# Reading a nanobody interface with a nonstructural protein

The surface this nanobody covers on its target, a nonstructural protein, is built from strands, neighbouring loops and short stretches of helix. It mixes hydrophobic side chains with acidic and basic ones.

Target sequence: MVFSVYSIRDFKSGFLAPTVEVNDAVAIRNFEHAVLNSEQSLFFSHPEDYALYLIGAYDADRGVLTPVSPVVELLTATQVFNRTTTSRITGGERDAADAL

Starting nanobody: EVQLVESGGGLVQPGGSLRLSCAASGFTSGINSMGWFRQAPGQEREFVALISSSSGYTDYSDSARGRFTISRDNAKNTVYLQMNSLKPEDTGVYFCAALEISPDNPSERYYYWGQGTQVTVSS

In silico complex, binder last:
């Protein structure tokens, strides 16, 4: 089974300890919960410094980590507070980002 | 409807500099990030540099770090790549890219691509 690997990036110090989650939706929910429910945390007081990143994949059957390059900024702590809606854009030339 | 237009490519001697530009238009929602990829003949397209629309944070490939600088002009929806200390191995077609992440399904991630601009580093 293949999982995804995530890290909260502190833009002032670097990537924090990674976590493994089954998919992006779970990782995002957990990040949102941490930001909104940790009023004494730096995520709450300094949301401009933190974002959730996708950094890799983990094959749990083989014990193999594969990096994602470039790393993908999924959601900033500021966006958690703002709840900005992003519409999908169709048309034009595009490729799936997972292959890059 | 979505368009990315690159400019600034050309021929330069080793050690020289170039500045690439990419203007984005036709997006009805926010772009997650913008950046540059390059492709040399017979090779796969490779990451060069990326800048996040939300955080402003930049990321570089190992080959670009220290020599190239990505920046953006938010008012014009334009990103730039300042390339210094150019080497023959930097030769290739440089593509502007814009990353969109689906609001309904964050695993649906798409790069939109420009047509590319040629950079040639040769004496």
């Amino acid at each position: 089974m293949v999982f995804s690997v995530y890290s909260i990036r502190d833009f002032k110090s670097g990537f924090l300890a990674p976590t493994v989650e089954v998919n992006d939706a779970v990782a995002i929910r957990n990040f949102e919960h941490a930001v909104l429910n940790s009023e004494q945390s730096l995520f709450f007081s300094h949301p401009e410094d933190y974002a959730l990143y996708l950094i890799g994949a983990y094959d749990a059957d083989r014990g193999v980590l594969t990096p994602v390059s470039p790393v993908v900024e999924l959601l900033t702590a500021t966006q958690v507070f703002n709840r900005t809606t992003t519409s999908r854009i169709t048309g034009g030339e595009r490729d799936a980002a997972d292959a890059l | 409807e979505v368009q990315l237009v690159e400019s600034g490519g050309g021929l330069v001697q080793p050690g020289g500099s170039l500045r690439l530009s990419c203007a984005a238009s036709g997006f009805t929602s926010g772009i997650n990030s913008m950046g540059w990829f390059r492709q040399a003949p017979g090779q796969e397209r490779e990451f060069v540099a990326l800048i996040s629309s939300s955080s402003g944070y930049t990321d570089y490939s190992d080959s670009a770090r220290g020599r190239f600088t990505i920046s953006r002009d938010n008012a014009k929806n334009t990103v730039y790549l300042q390339m210094n200390s150019l080497k023959p191995e930097d030769t290739g077609v440089y593509f502007c890219a814009a990353l969109e992440i689906s609001p309904d399904n964050p695993s649906e991630r798409y790069y939109y691509w420009g047509q590319g601009t040629q950079v040639t580093v040769s004496s």

Numbering runs sequentially along each chain and follows no antibody scheme. At the start, the nanobody's Phe37, Phe47 and Leu50 gather around target Pro70. Its binding loops CDR1 and CDR2 hydrogen-bond to target Glu73, while CDR3 reaches target Asp24, Ile28 and Val72.

All structures and binding effects here are computed, and none has been checked by experiment. Each round mutates the running best, which begins as the starting nanobody.

## Round 1: R109Y

Arg109 in CDR3 forms a salt bridge with target Asp24 and rests against target Val72. Can tyrosine take its place?

Prediction: Computed binding goes down sharply, and the variant has no reliable position on the target. Tyrosine offers a packing surface but no positive charge, so losing the salt bridge is a likely cause.

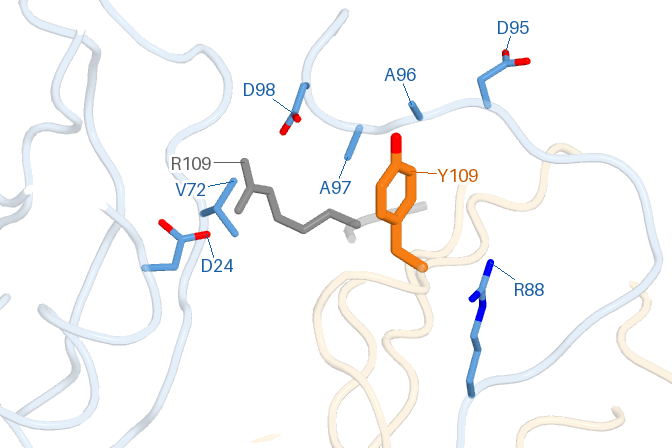
R109Y overlaid on the earlier pose near target Asp24 and Val72, with the old side chain gray, the new one orange and target residues blue. Here and below, any dashes link polar atoms that lie close in one sampled model; the text counts only contacts that most of the models share.

## Round 2: S52K

Ser52 in CDR2 hydrogen-bonds to target Glu73. What happens when a positively charged lysine faces that acid?

Prediction: The variant ranks far worse, with no clear binding geometry. Although the charges are complementary, lysine may be too long for a spot where a short hydroxyl already reaches its partner.

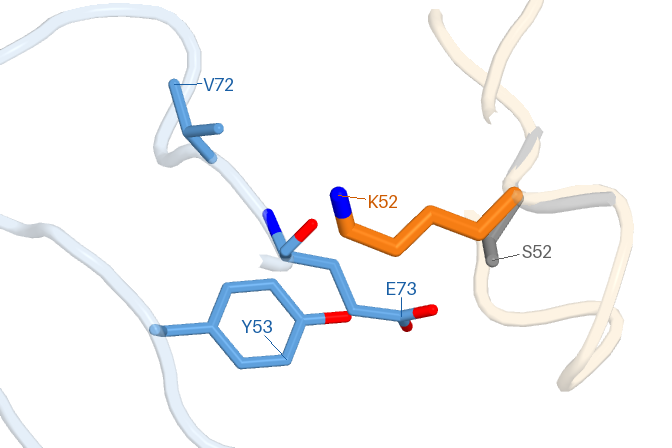
S52K overlaid on the earlier pose, beside target Tyr53, Val72 and Glu73.

## Round 3: S29N, S55K and Y111F

Ser55 lies against target Phe11 and hydrogen-bonds to target Glu73. Tyr111 grazes target Pro70, and Ser29 has no lasting contact. How do these three mutations fare together?

Prediction: The modelled interface deteriorates badly, leaving the new contacts uncertain. Replacing the Ser55 hydroxyl with a long side chain is a plausible cause, but the three effects cannot be separated.

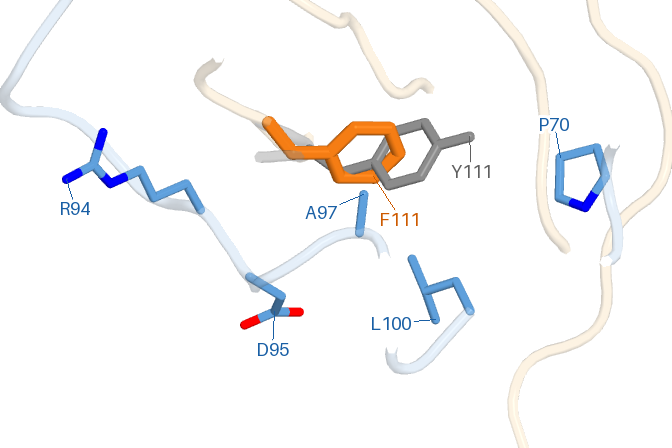
Y111F placed on the earlier pose, with target Pro70, Arg94 and Asp95.

## Round 4: I101H

Ile101 in CDR3 only brushes the target's Val72, Glu73 and Leu74. What does histidine do beside this strand?

Prediction: Predicted affinity decreases greatly, and no dependable pose emerges. The target's valine and leucine probably favor a hydrophobic neighbour over a polar ring whose nitrogens need hydrogen-bond partners.

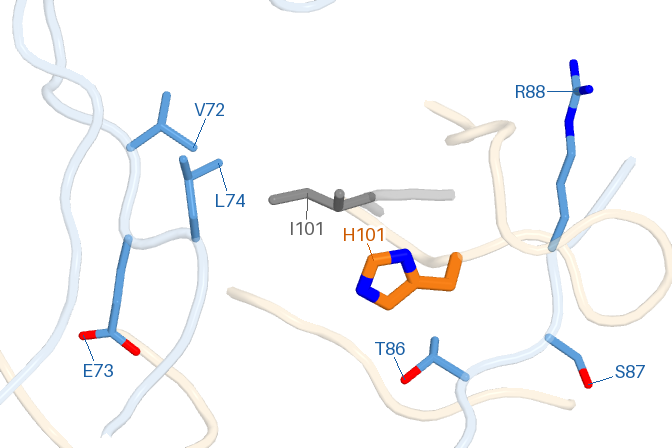
I101H superimposed on the earlier pose, next to target Val72, Glu73 and Leu74.

## Round 5: S52G, S54R and S107G

Ser52, Ser54 and Ser107 hydrogen-bond to the target's Glu73, Gln79 and Asp24, respectively. What follows from exchanging them for two glycines and an arginine?

Prediction: The combination is expected to hurt severely, and the nanobody's placement becomes doubtful. Three hydroxyls disappear at once, and the glycines may also loosen their loops, so no single mutation can be blamed.

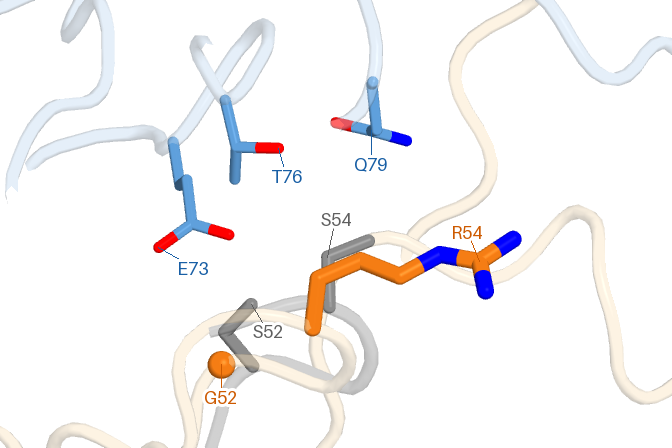
S54R and S52G with target Glu73, Thr76 and Gln79.

## Round 6: S55N, Y110K and Y111F

Ser55 meets the target's Phe11 and Glu73, Tyr110 has no regular partner, and Tyr111 skims target Pro70. How does the interface respond to this set?

Prediction: Computed binding goes down steeply, without a convincing bound arrangement. Asparagine may not reproduce serine's hydrogen-bond geometry. However, Y111F also appears in round 3, so it remains a suspect, as does the added lysine.

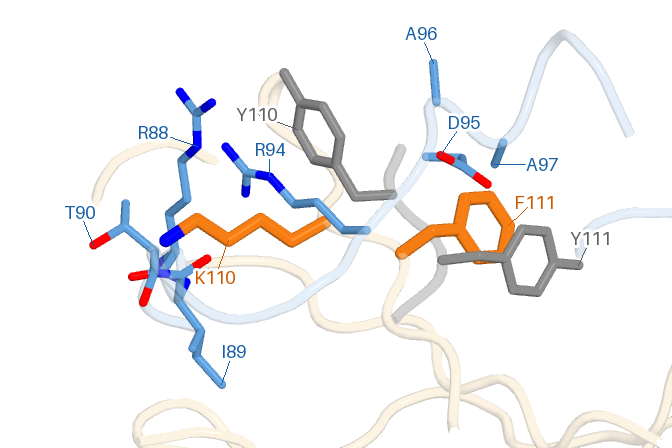
Y111F and Y110K overlaid on the earlier pose, near target Arg88, Arg94 and Asp95.

## Round 7: E108D

Glu108 in CDR3 makes no persistent contact with the target. Does shortening it by one carbon matter?

Prediction: The variant ranks about the same. Asp108 also lacks a stable partner, and it keeps the negative charge, which probably explains the indifference. The starting nanobody remains the running best.

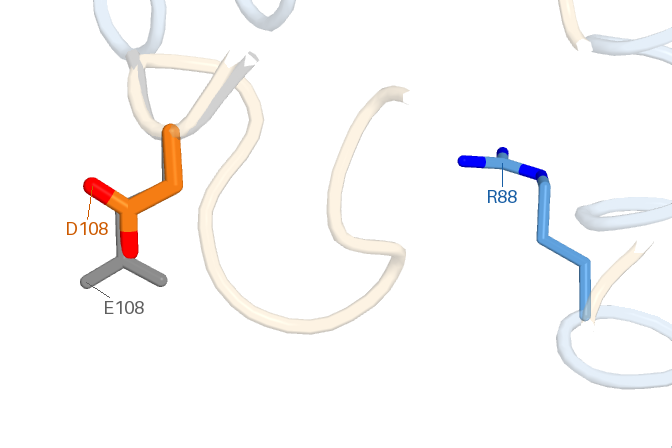
E108D shown with target Arg88.

## Round 8: S55L, Y57Q and Y111L

Ser55 and Tyr57 both lean on target Phe11, Ser55 also bonds to target Glu73, and Tyr111 just reaches target Pro70. What do two leucines and a glutamine bring?

Prediction: A large decrease in predicted affinity follows, and the pose is unresolved. Leu55 cannot make the serine's side-chain hydrogen bond, which may contribute alongside the two tyrosine replacements.

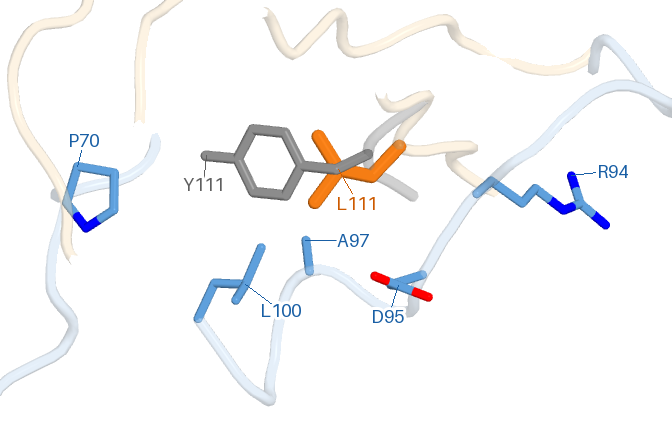
Y111L placed on the earlier pose, with target Pro70, Ala97 and Leu100.

## Round 9: F27K, N32F and R109N

Asn32 hydrogen-bonds to the backbone of target Glu73, and Arg109 engages the target's Asp24 and Val72. Phe27 has no consistent target contact. Where does changing all three lead?

Prediction: This variant ranks far worse and finds no trustworthy docking position. The new side chains can supply neither the bond to the backbone nor the salt bridge. Either loss could matter, and Lys27 might also disturb the shape of CDR1.

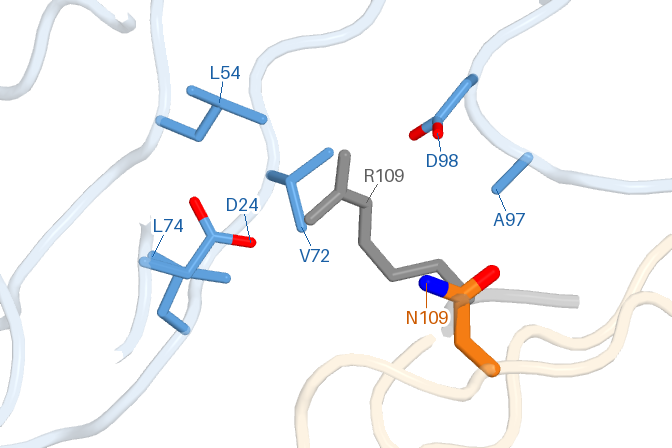
R109N overlaid on the earlier pose, among target Asp24, Leu54, Val72 and Leu74.

## Round 10: Y57D and S107V

Tyr57 sits against target Phe11, while Ser107 hydrogen-bonds to target Asp24. How do aspartate and valine compare?

Prediction: The pair is expected to hurt greatly, and its contacts cannot be assigned with confidence. Valine lacks serine's hydroxyl, and aspartate may be too short to cover target Phe11. Their separate costs are unknown.

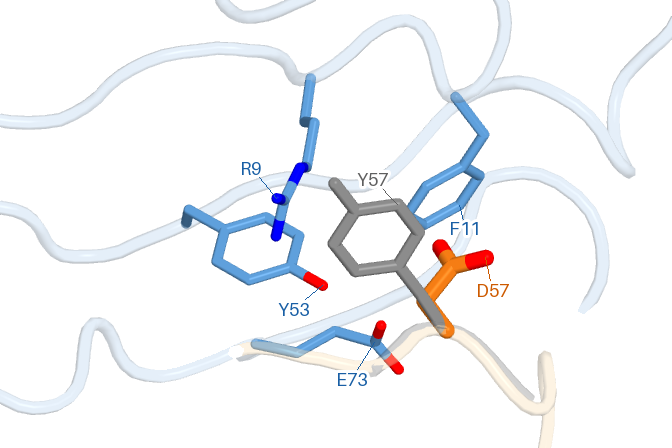
Y57D superimposed on the earlier pose, near target Arg9, Phe11 and Tyr53.

## Round 11: T28F, S54I and Y110S

Ser54 hydrogen-bonds to target Gln79, on a helix, whereas Thr28 and Tyr110 have no lasting partners. What is the effect of this trio?

Prediction: The modelled interface improves, and all three mutations enter the running best. The nanobody shifts on the target, and Ile54 now packs against target Gln79, while Phe28 and Ser110 make no regular contact. Packing may more than repay the lost hydrogen bond, though the other two mutations could act through loop shape.

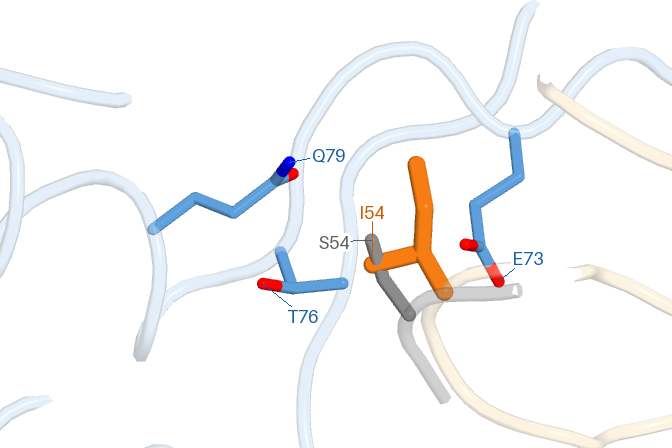
S54I with target Glu73, Thr76 and Gln79.

## Round 12: S52K, I54S and D104G

Ser52 bonds to target Glu73, Ile54 rests on target Gln79, and Asp104 has no stable contact. What happens with lysine at 52, serine back at 54 and glycine at 104?

Prediction: Predicted affinity decreases sharply, with no well-defined complex. S52K alone has a similar effect in round 2, making it the leading suspect, although the other mutations may add to the loss.

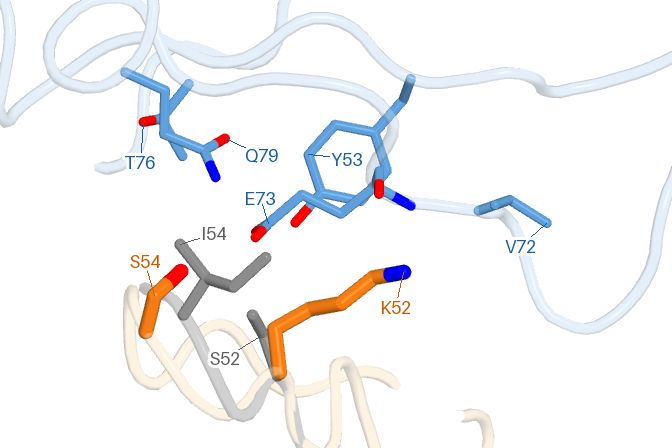
I54S and S52K overlaid on the earlier pose, beside target Glu73 and Gln79.

## Round 13: N32D and Y57L

Asn32 bonds to the backbone of target Glu73, and Tyr57 contacts target Phe11. Can a similarly shaped acid and a hydrophobic leucine stand in?

Prediction: Computed binding goes down a long way, and the binding mode is unclear. Aspartate cannot donate a hydrogen bond as asparagine does, and it brings negative charge near target Glu73. That could explain the result, but Leu57 may share responsibility.

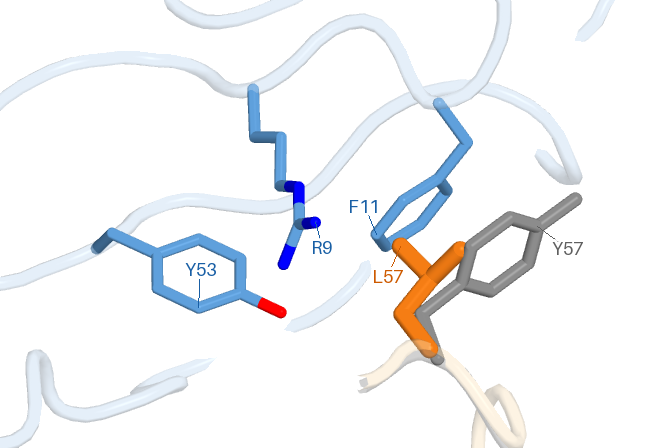
Y57L placed on the earlier pose, with target Arg9, Phe11 and Tyr53.

## Round 14: N105P

Asn105 in CDR3 has no sustained contact with the target. What does a proline do here, directly before the nanobody's Pro106?

Prediction: The design ranks far worse. Pro105 gains a contact with target Ala25, but the pose shifts and Pro106 loses its packing against the target's Asp24 and Ile28. Proline restricts the backbone, so it probably reshapes the loop at its neighbour's expense.

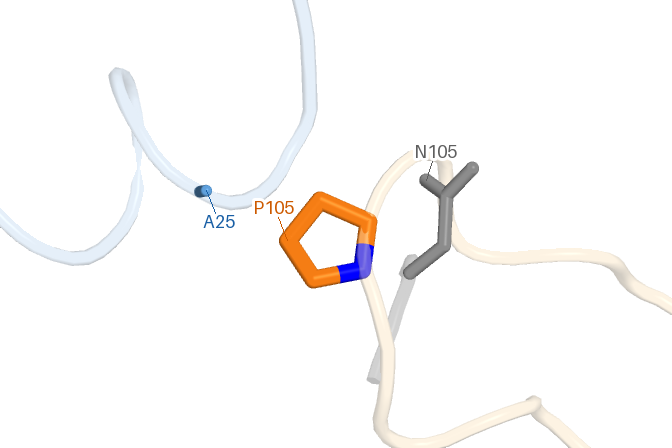
N105P near target Ala25, with the earlier nanobody overlaid on the new pose.

## Round 15: Y111W

Tyr111 in CDR3 makes only glancing contact with target Pro70. How does the larger tryptophan fare?

Prediction: Predicted affinity increases, and Y111W joins the running best. Trp111 packs against target Pro70, and the nanobody's Leu99 gains contact with target Val72. The broader indole probably spans a gap that tyrosine leaves, offering the kind of aromatic face that proline rings often favor.

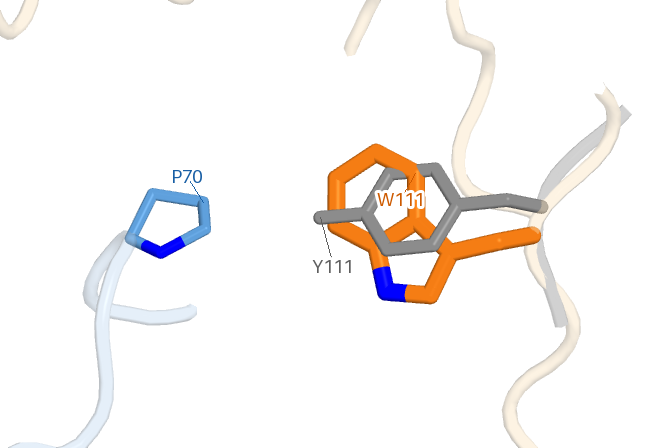
Y111W beside target Pro70.

## Round 16: N32Y, I54F and W111Y

Asn32 bonds to the backbone of target Glu73, Ile54 meets target Gln79, and Trp111 covers target Pro70. What comes of these three aromatic replacements?

Prediction: The modelled interface deteriorates severely, and no credible pose remains. W111Y undoes the previous gain, but earlier designs dock with Tyr111, so crowding by the rings at 32 or 54 probably contributes.

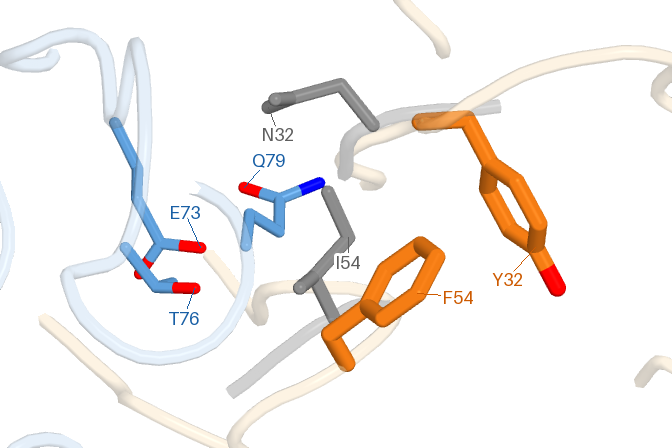
I54F and N32Y overlaid on the earlier pose, near target Glu73, Thr76 and Gln79.

## Round 17: Y57E and I101F

Tyr57 lies on target Phe11, while Ile101 lightly touches the target's Val72 and Glu73. What changes with glutamate at 57 and phenylalanine at 101?

Prediction: Computed binding goes up, and both mutations are carried forward. Glu57 keeps the contact with target Phe11 and adds packing and a salt bridge with target Arg9. Phe101 settles against the target's Val72 and Leu74, and the nanobody's Asp104 gains a salt bridge with target Arg83.

Glutamate reaches farther than the aspartate of round 10, and phenylalanine is less polar than the histidine of round 4. Both differences plausibly help, but neither mutation is tested alone.

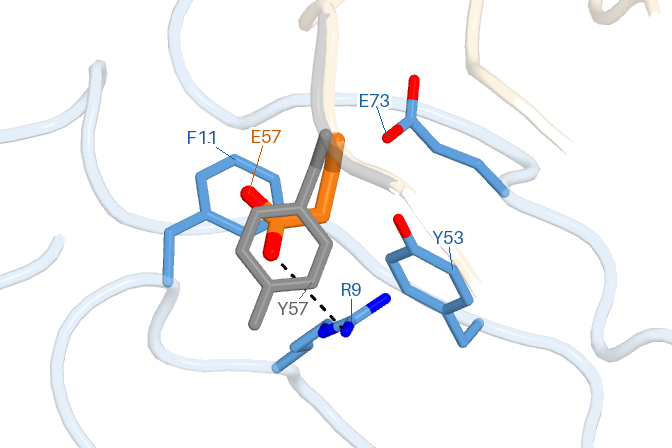
Y57E with target Arg9, Phe11, Tyr53 and Glu73.

## Round 18: D59Y

In the running best, Asp59 of CDR2 also forms a salt bridge with target Arg9. Can tyrosine serve here, with Glu57 close by?

Prediction: The mutation is expected to hurt badly and is not kept. The nanobody has no reliable placement, which suggests that one acid does not replace the pair, or that the ring crowds the site.

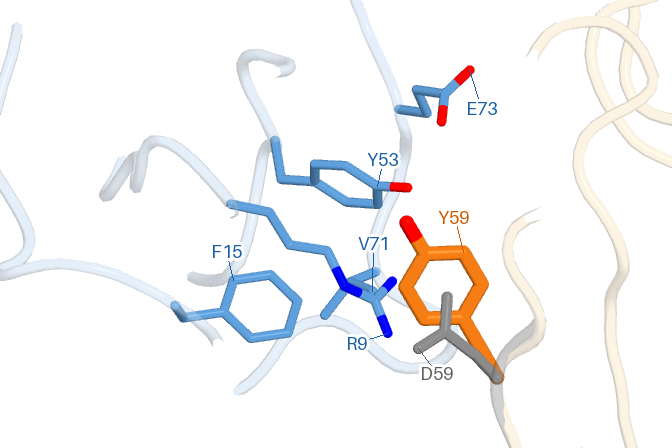
D59Y overlaid on the earlier pose, near target Arg9, Phe15, Tyr53 and Val71.

## What the predictions favor

The best design overall comes from round 17 and carries T28F, S54I, Y57E, I101F, Y110S and Y111W. It ranks far better than the start, and its interface is predicted with confidence.

Final nanobody: EVQLVESGGGLVQPGGSLRLSCAASGFFSGINSMGWFRQAPGQEREFVALISSISGETDYSDSARGRFTISRDNAKNTVYLQMNSLKPEDTGVYFCAALEFSPDNPSERSWYWGQGTQVTVSS

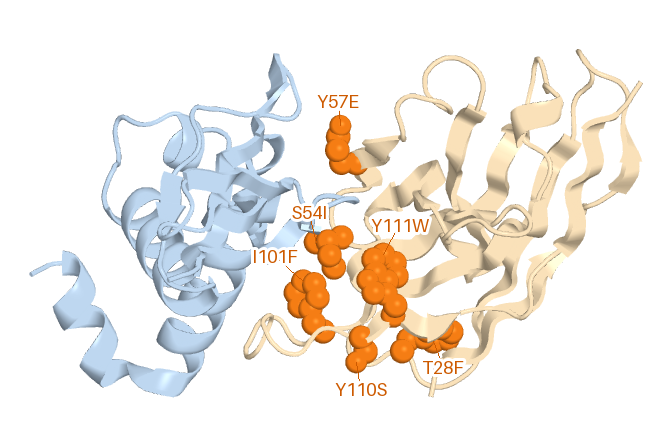
The whole final complex, with the target pale blue, the nanobody pale orange and side chains that differ from the start as orange spheres.

The predictions favor hydrophobic cover over the target's Pro70, Val72 and Leu74. The nanobody's Phe37, Phe47, Leu50 and Trp111 surround the proline, while its Leu99 and Phe101 lie along the adjoining strand. Ile54 adds packing against target Gln79. Of the retained mutations, only Y111W has its benefit isolated.

Around target Glu73, the preference appears to be for compact, neutral hydrogen-bonding groups, supplied by the nanobody's Asn32, Ser52 and Ser55. Elsewhere, opposite charges pair up: Glu57 and Asp59 with target Arg9, Asp104 with target Arg83, and Arg109 with target Asp24, which Pro106 and Ser107 also contact.

For the binder, the single mutations argue against lysine at 52, histidine at 101, proline at 105, and tyrosine in place of the charges at 59 or 109. The combined mutations suggest, less firmly, leaving 32, 55 and 107 alone. Overall, predicted binding is best when these polar contacts are preserved and glancing hydrophobic contacts are filled out.